Engineer: The target is bacterial ribose 5-phosphate isomerase B, and the binder is a nanobody of 122 residues.

Target sequence: MKIAIGADHGGYRLKDELVPIIEALGHEIEDVGCSCEQSVDYPDYALPVCEMVTSGKADRGILICGTGIGMSIAANKYPGIRCALVHDMFSAKATREHNDTNVLAMGERVIGPGVAAEIVKIWLETPFSNADRHIGRVNKVMELEKRFTVHP

Starting nanobody: QVQLVESGGGLVQAGGSLRLSCAASGLTISRYPLGWFRQAPGKEREFVAAISRGGLTFYADSVKGRFTISRDNSKNTQYLQMNSLKPEDTAVYYCAASSRAKIFKAEYYDYWGQGTQVTVSS

Predicted structure:
């Protein structure tokens, strides 16, 4: 798959450890930054990842900041994104199987690189179940977004 | 000014071992992904081994189990231990360092050594 990845200054080190791991799993990766220690605004790095996912330039996205919370909030403002904040392996699998999440958010200050690598591996390997009940629930989630978004 | 200098190459018989060293100056190797590539005549440089900034190691399938990449941060030097050498391992070996996290292609690396010849005779 083609994976877009982004981080702010609080997450860039974990991003840089995950990039070669994701490549080793056989995925193409687009790293949108950041790559510096200087303070940056996390929504600026969420935006290009979300754009790549919704346009089809990437199959899935990964966003990292200090806690992952800001990235998950910012990404979920972008129409068509279903972003999961995930810090454990059970949730990594469940959010793919049940929620058809297309963006993953994590916090560098919350989990170590070993746990993060296992989460990413599971989240990238796990297909959506396509069970009718889950399709219906995801459609209802997307209808909430449609209700409150101005149509072009 | 960044310099990477390889040493330890030479002629060895099949089944033998060599240890390549790559001494760095002008950068701190612990802050960069590091790699080894090789180039046989008429071929493109191919990936051999890499070590991430955090210490994770990666190998080409053709060398896995025979080669070991390592680094010594106190000496600002990376190493490639090559065991059970085969004639197919004959090439110029290059050490490299990257300013990005991607490691599996030569185009990702910004700093290169001059190369050291490894020749494995049958």
């Amino acid at each position: 798959m083609k994976i877009a990845i982004g981080a702010d200054h609080g997450g860039y080190r974990l991003k840089d450890e995950l990039v070669p791991i994701i490549e080793a799993l056989g995925h193409e990766i687009e790293d949108v930054g950041c790559s510096c220690e200087q303070s940056v605004d996390y929504p600026d790095y969420a935006l290009p990842v979300c754009e790549m996912v919704t346009s089809g330039k990437a199959d899935r996205g990964i966003l990292i900041c200090g806690t992952g919370i800001g990235m998950s909030i910012a990404a979920n403002k972008y129409p068509g994104i279903r972003c999961a904040l995930v810090h454990d392996m059970f949730s990594a699998k469940a959010t793919r199987e049940h929620n058809d999440t297309n963006v993953l958010a994590m916090g560098e200050r919350v989990i170590g690189p070993g746990v993060a690598a296992e989460i990413v591996k599971i989240w990238l390997e796990t297909p959506f179940s396509n069970a009718d009940r889950h399709i219906g629930r995801v459609n209802k989630v997307m209808e909430l977004e449609k209700r409150f978004t101005v149509h072009p | 000014q960044v310099q990477l200098v390889e040493s330890g190459g030479g002629l060895v018989q099949a089944g033998g071992s060599l240890r390549l060293s790559c001494a760095a100056s002008g950068l701190t190797i612990s802050r960069y992904p590091l790699g080894w590539f090789r180039q046989a005549p008429g071929k493109e440089r191919e990936f051999v081994a890499a070590i991430s900034r955090g210490g994770l190691t990666f190998y080409a399938d053709s060398v896995k189990g025979r080669f070991t990449i390592s680094r010594d941060n106190s000496k600002n030097t990376q190493y490639l231990q090559m065991n059970s050498l085969k004639p197919e391992d004959t090439a110029v070996y290059y050490c490299a360092a990257s300013s990005r996290a991607k490691i599996f292609k030569a185009e990702y690396y910004d700093y290169w050594g001059q190369g050291t010849q490894v020749t494995v005779s049958s």

Where does the nanobody sit?

Analyst: Mainly along a helical stretch of the target, from Tyr12 to Ala24, with Ile29 on a nearby strand. Acidic Asp16, Glu17 and Glu23 lie among nonpolar Val19, Pro20, Ile21 and Ala24. All structures and outcomes here are computed predictions, untested by experiment. Numbering runs sequentially along each chain, without an antibody scheme.

Engineer: The first design has Arg31Asp in CDR1 and Ser52Thr in CDR2. Arg31 grazes target Glu37, and Ser52 hydrogen-bonds to target Glu17. Should the pair go into affinity maturation?

Analyst: Yes; it is predicted to boost binding and becomes the baseline. Thr52 keeps the hydrogen bond, Asp31 has no lasting contact, and binder Ile103 loses its backbone bond to target Glu23. Threonine may hold its hydroxyl more steadily, but either substitution could be responsible.

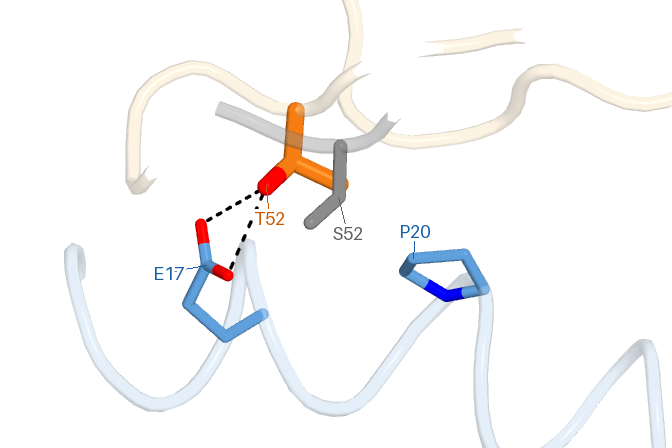
Ser52Thr, with the old side chain gray, the new one orange, and target Glu17 and Pro20 blue. Only one of the repeated predictions is pictured each time, with dashes for its possible hydrogen bonds; the discussion ignores those that don't recur across predictions.

Engineer: Binder Arg53 forms a salt bridge with target Asp16, while Phe104 in CDR3 rests against target Pro20, Glu23 and Ala24. What is the impact of Arg53Gly with Phe104Gly?

Analyst: Predicted binding strength drops sharply, and the nanobody has no reliable placement. Removing a charge pair and a broad nonpolar surface together probably leaves too little to hold it.

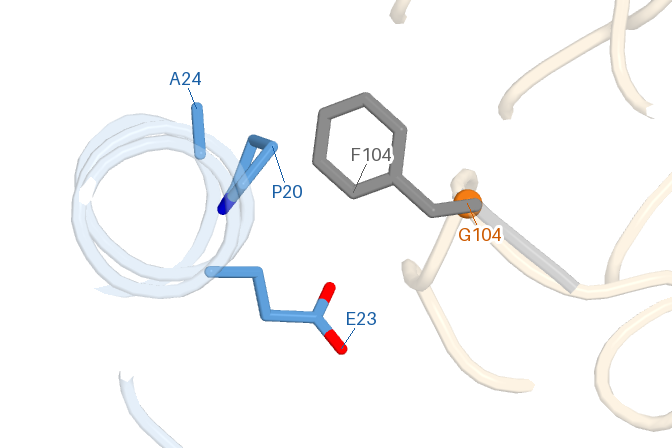
Phe104Gly laid onto the earlier pose, beside target Pro20, Glu23 and Ala24.

Engineer: Thr52Val with Phe58Thr changes the hydrogen-bond partner of target Glu17 and a CDR2 ring lying on target Pro20 and Ile21. Does this design retain less affinity than the baseline?

Analyst: Yes, far less is predicted, and its position is uncertain. Valine resembles threonine in shape but lacks the hydroxyl, while threonine at 58 offers much less nonpolar surface than a ring. Either loss could matter.

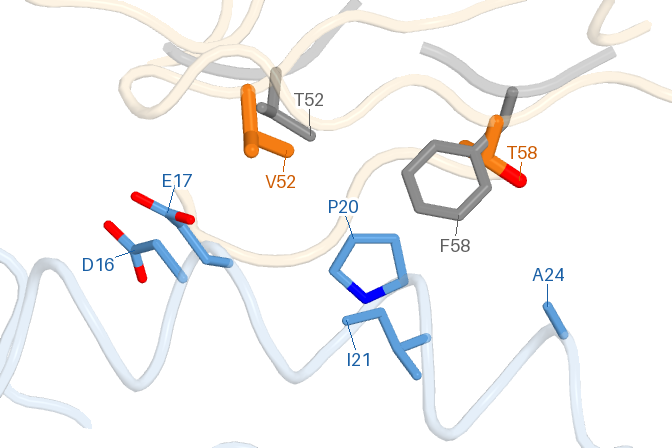
Thr52Val and Phe58Thr with target Asp16, Glu17, Pro20, Ile21 and Ala24.

Engineer: In CDR3, Phe104 covers target Pro20, Glu23 and Ala24, and Tyr108 just brushes that glutamate. Is Phe104Tyr with Tyr108Ile favourable or unfavourable?

Analyst: Strongly unfavourable in the prediction, with no dependable pose. The added hydroxyl may fit poorly against the helix, or Tyr108 may support the loop's shape.

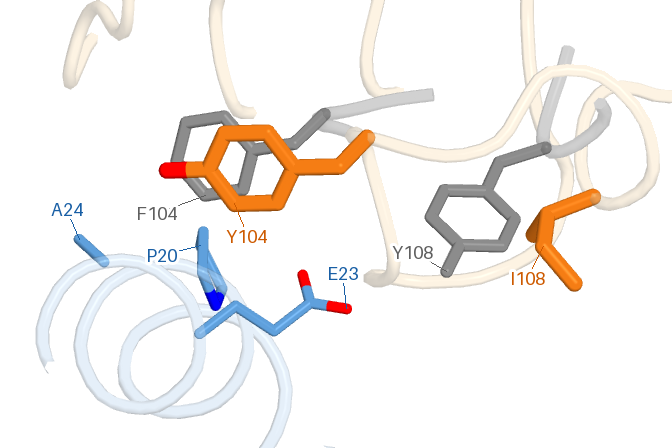
Phe104Tyr and Tyr108Ile near target Pro20, Glu23 and Ala24.

Engineer: Thr52His with Arg53Phe replaces the residues that bond to target Glu17 and Asp16. True or false: this design would outperform the baseline.

Analyst: False; it is expected to underperform badly, and no trustworthy complex emerges. Histidine may be too bulky for threonine's place, and phenylalanine cannot form a salt bridge.

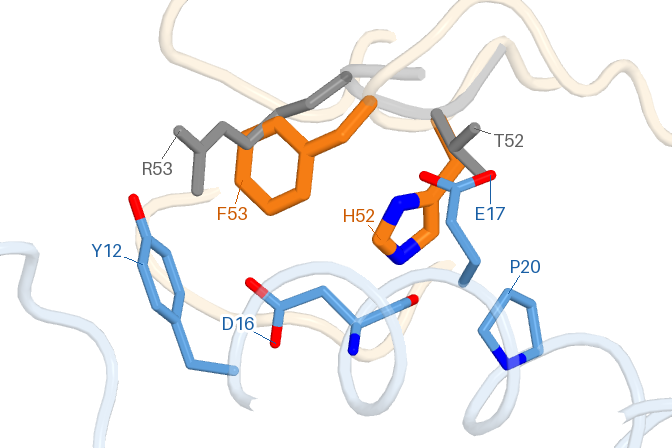
Thr52His and Arg53Phe laid onto the earlier pose, with target Tyr12, Asp16, Glu17 and Pro20.

Engineer: Gly54 in CDR2 hydrogen-bonds to target Glu17 through its backbone. Should Gly54Ala go forward?

Analyst: Yes; it improves predicted binding and joins the baseline. Ala54 keeps the backbone bond and also nestles against that glutamate. The methyl group probably adds contact, and it may make the loop less flexible.

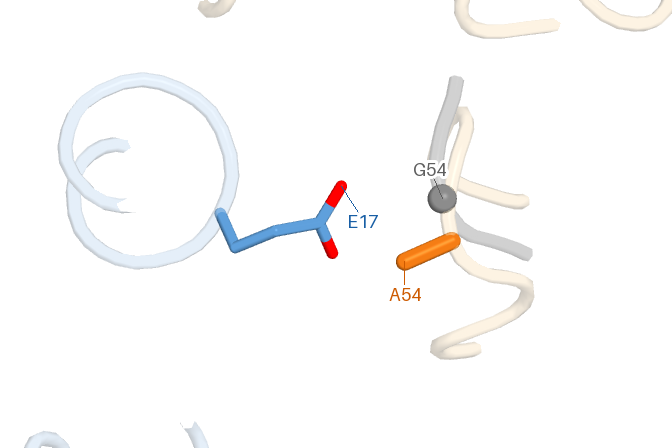
Gly54Ala beside target Glu17.

Engineer: Thr52 still hydrogen-bonds to target Glu17. How does Thr52Ser, a return to the starting residue, affect binding strength?

Analyst: Computed binding strength falls steeply, and Ser52 makes no stable contact with the target. Serine does form the bond in the starting design, so threonine's methyl probably helps to position the hydroxyl. This substitution stands alone, showing that Thr52 matters in the present baseline.

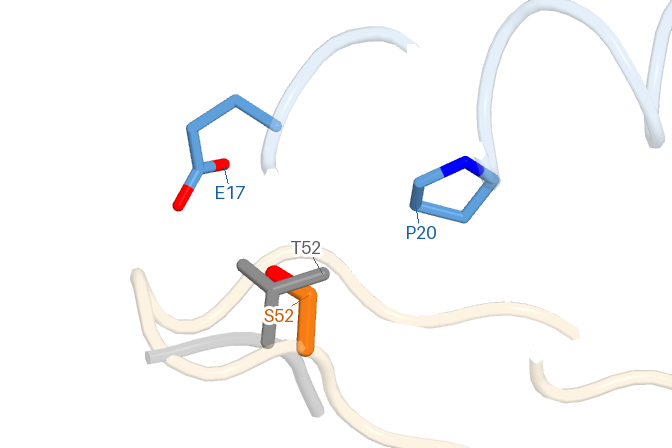
Thr52Ser with target Glu17 and Pro20.

Engineer: In CDR3, Ala101 touches target Asp16 and Val19. Lys102 lies against target Glu23 and Ile29, hydrogen-bonding to the latter's backbone. Does Ala101Pro with Lys102Leu retain less affinity?

Analyst: Yes, much less is expected, and the nanobody cannot be placed with confidence. Leucine has no side-chain donor for that bond, and proline may distort the loop.

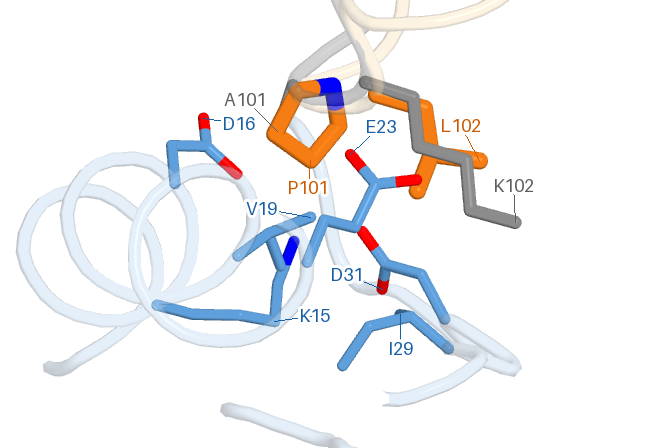
Ala101Pro and Lys102Leu near target Asp16, Val19, Glu23 and Ile29.

Engineer: Binder Phe58 now spans target Pro20, Ile21 and Ala24, while binder Ala101 meets target Asp16 and Val19. State whether Phe58Leu with Ala101Asn is favourable or unfavourable.

Analyst: Unfavourable by a wide predicted margin, with no credible pose to inspect. Leucine may cover the patch less well than a ring, and asparagine may crowd the helix.

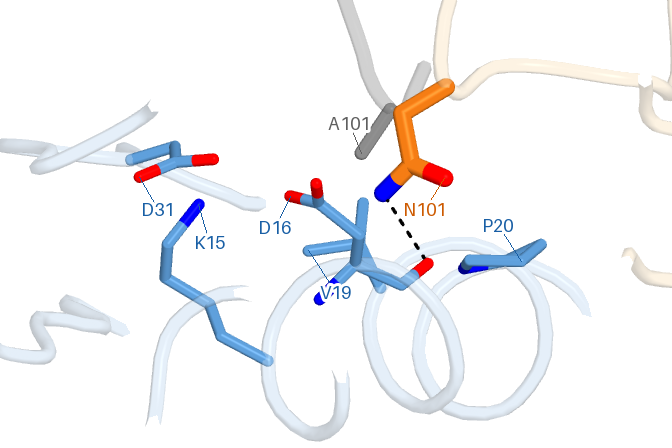
Ala101Asn near target Lys15, Asp16, Val19 and Pro20.

Engineer: Ala101Val alone changes that same contact with target Asp16 and Val19. True or false: it would beat the baseline.

Analyst: False; modelled binding is far weaker. Val101 touches the same residues, but binder Thr52 and Ala54 both lose their hydrogen bonds to target Glu17. Extra bulk in CDR3 seems to shift the nanobody enough to disturb CDR2.

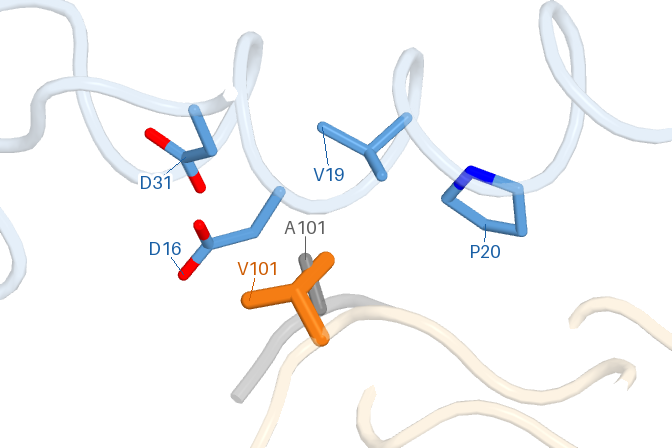
Ala101Val beside target Asp16, Val19 and Pro20.

Engineer: Binder Arg100 has no consistent target contact, and its neighbour Ala101 sits against target Asp16 and Val19. Should Arg100Gly with Ala101Gly go into affinity maturation?

Analyst: Yes; the pair is predicted to strengthen binding and enters the baseline. Gly101 makes a backbone hydrogen bond to target Asp16, which Gly100 skims. Binder Arg53 now also presses against that aspartate and gains a backbone bond to target Glu17. Binder Lys102 trades packing against target Glu23 for a salt bridge, while binder Phe104 loses target Ala24. The glycines may let the loop settle more snugly, though their contributions cannot be separated.

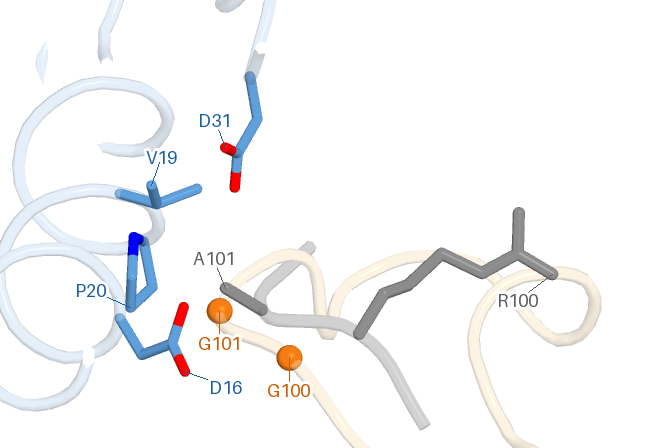
Arg100Gly and Ala101Gly near target Asp16, Val19 and Pro20.

Engineer: In CDR3, Ser99 lightly touches target Asp16 and Ser35, and Ala106 makes no sustained contact. What does Ser99Leu with Ala106Pro do to binding strength?

Analyst: It decreases in the prediction. The contacts at both positions stay much the same, but binder Lys102 loses its salt bridge to target Glu23. That suggests an indirect effect on the loop's shape.

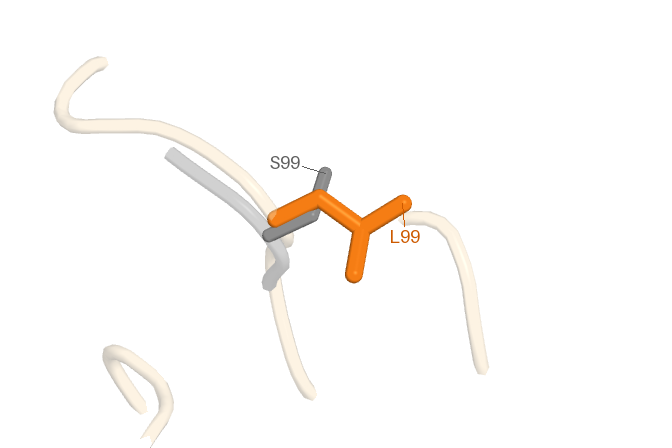
Ser99Leu, with no target residue close enough to be drawn.

Engineer: Phe58Ile with Gly101Ile replaces the ring over target Pro20, Ile21 and Ala24, and the glycine bonded to target Asp16. Does this design retain less affinity?

Analyst: Yes, its predicted affinity is far lower. Ile58 misses target Ala24, and Ile101 leans on target Asp16 and Val19 without the backbone bond. Binder Arg53 loses its packing and salt bridge with target Asp16, and binder Lys102 its bond to target Ile29. Binder Ala54 and Leu56 now reach target Pro113, and binder Phe104 regains target Ala24. The nanobody seems to shift, with the new packing failing to make up for the lost polar bonds.

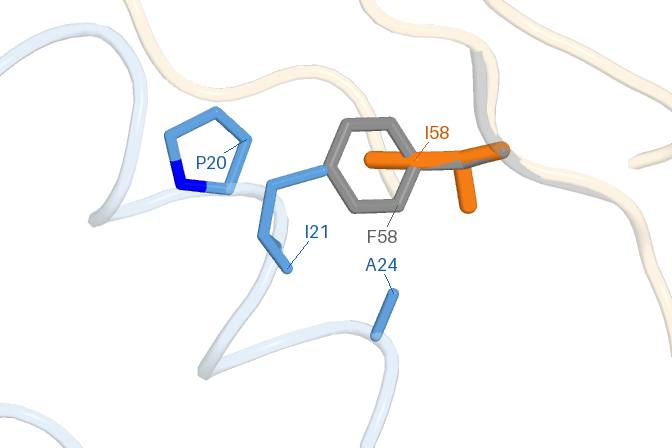
Phe58Ile, with the old binder laid onto the new pose, beside target Pro20, Ile21 and Ala24.

Engineer: Leu56 in CDR2 rests on target Ile21, while Asp110 in CDR3 has no regular partner on the target. Is Leu56Ile with Asp110Ala favourable or unfavourable?

Analyst: Neither; the prediction looks neutral, so the baseline stays. Ile56 only grazes target Glu17 and Ile21, while binder Lys102 gains packing against target Glu23. These positions may be tolerant, or small effects may cancel.

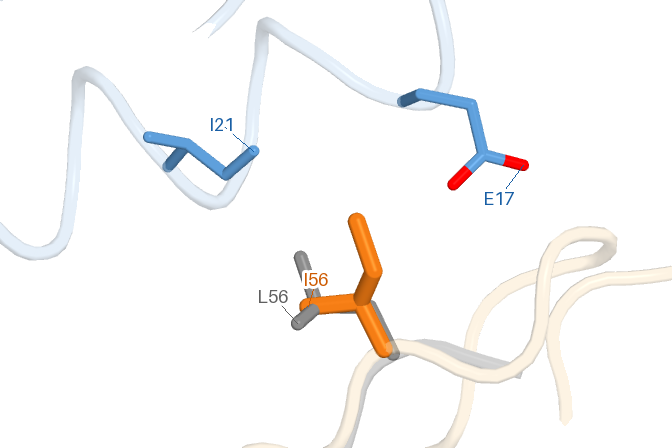
Leu56Ile with target Glu17 and Ile21.

Engineer: Binder Arg53 holds target Asp16 by packing and a salt bridge, and its backbone bonds to target Glu17. Binder Gly100 skims the aspartate. True or false: Arg53Ser with Gly100Ala would outperform the baseline.

Analyst: False; it is predicted to fall far short, with its placement unresolved. Serine lacks arginine's reach and charge, and alanine may restrict a backbone shape that glycine allows.

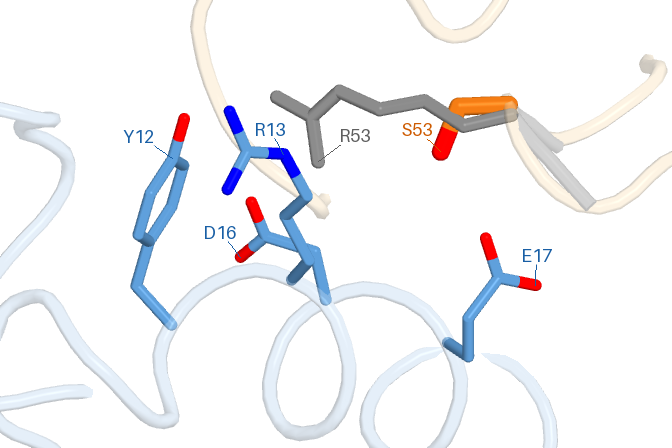
Arg53Ser laid onto the earlier pose, with target Tyr12, Arg13, Asp16 and Glu17.

Engineer: Binder Arg53 has those same contacts, and binder Lys102 links target Glu23 and Ile29. Should Arg53Tyr with Lys102Val go forward?

Analyst: No; it is expected to undermine binding severely, and no convincing pose remains. Both substitutions remove positive charges that face acidic residues, which is a plausible cause.

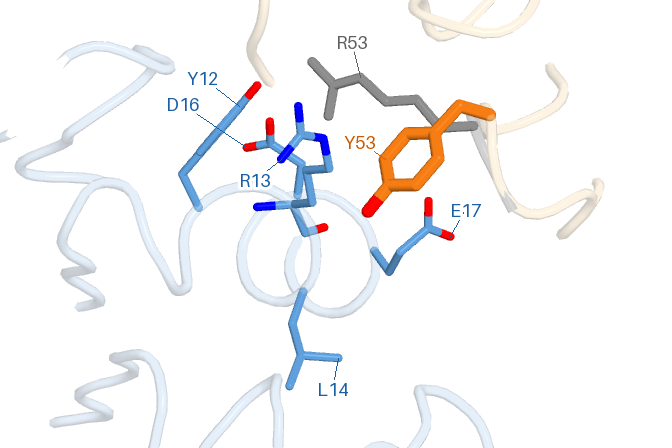
Arg53Tyr laid onto the earlier pose, near target Tyr12, Arg13, Asp16 and Glu17.

Engineer: Which design is best overall?

Analyst: The one carrying Arg31Asp, Ser52Thr, Gly54Ala, Arg100Gly and Ala101Gly. Its predicted binding is far better than the starting design's, and its interface is modelled with confidence.

Final nanobody: QVQLVESGGGLVQAGGSLRLSCAASGLTISDYPLGWFRQAPGKEREFVAAITRAGLTFYADSVKGRFTISRDNSKNTQYLQMNSLKPEDTAVYYCAASSGGKIFKAEYYDYWGQGTQVTVSS

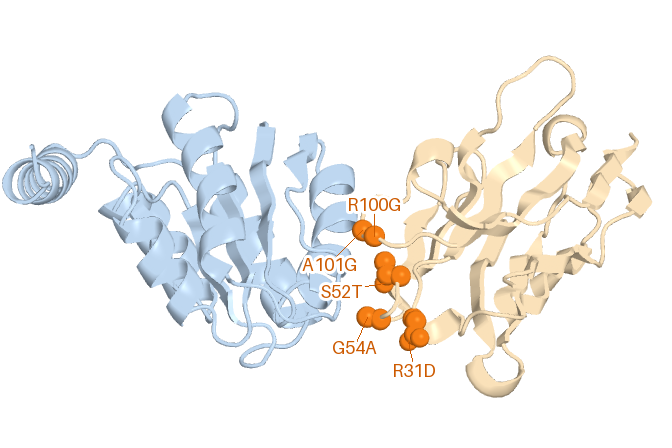
The whole final complex, with the target pale blue, the binder pale orange, and side chains that differ from the start as orange spheres.

Engineer: What does this target want from a binder?

Analyst: The predictions favour polar partners for the helix's acids and aromatic cover for its nonpolar patch. Target Glu17 is best served by threonine at binder position 52 and alanine at 54, each supported by a single substitution. Long, positive side chains suit 53 and 102, where arginine pairs with target Asp16 and lysine reaches target Glu23 and the backbone of Ile29. Binder Phe58, Ile103 and Phe104 surround target Pro20, while glycines at 100 and 101 appear to let CDR3 approach closely.

The predictions argue against bulk at 101, serine at 52, and giving up the positive charges or the phenylalanines. The case for those charges and rings is less direct, because each changes only alongside another substitution. They also discourage extra packing that comes at the cost of the bonds to target Asp16 and Glu17.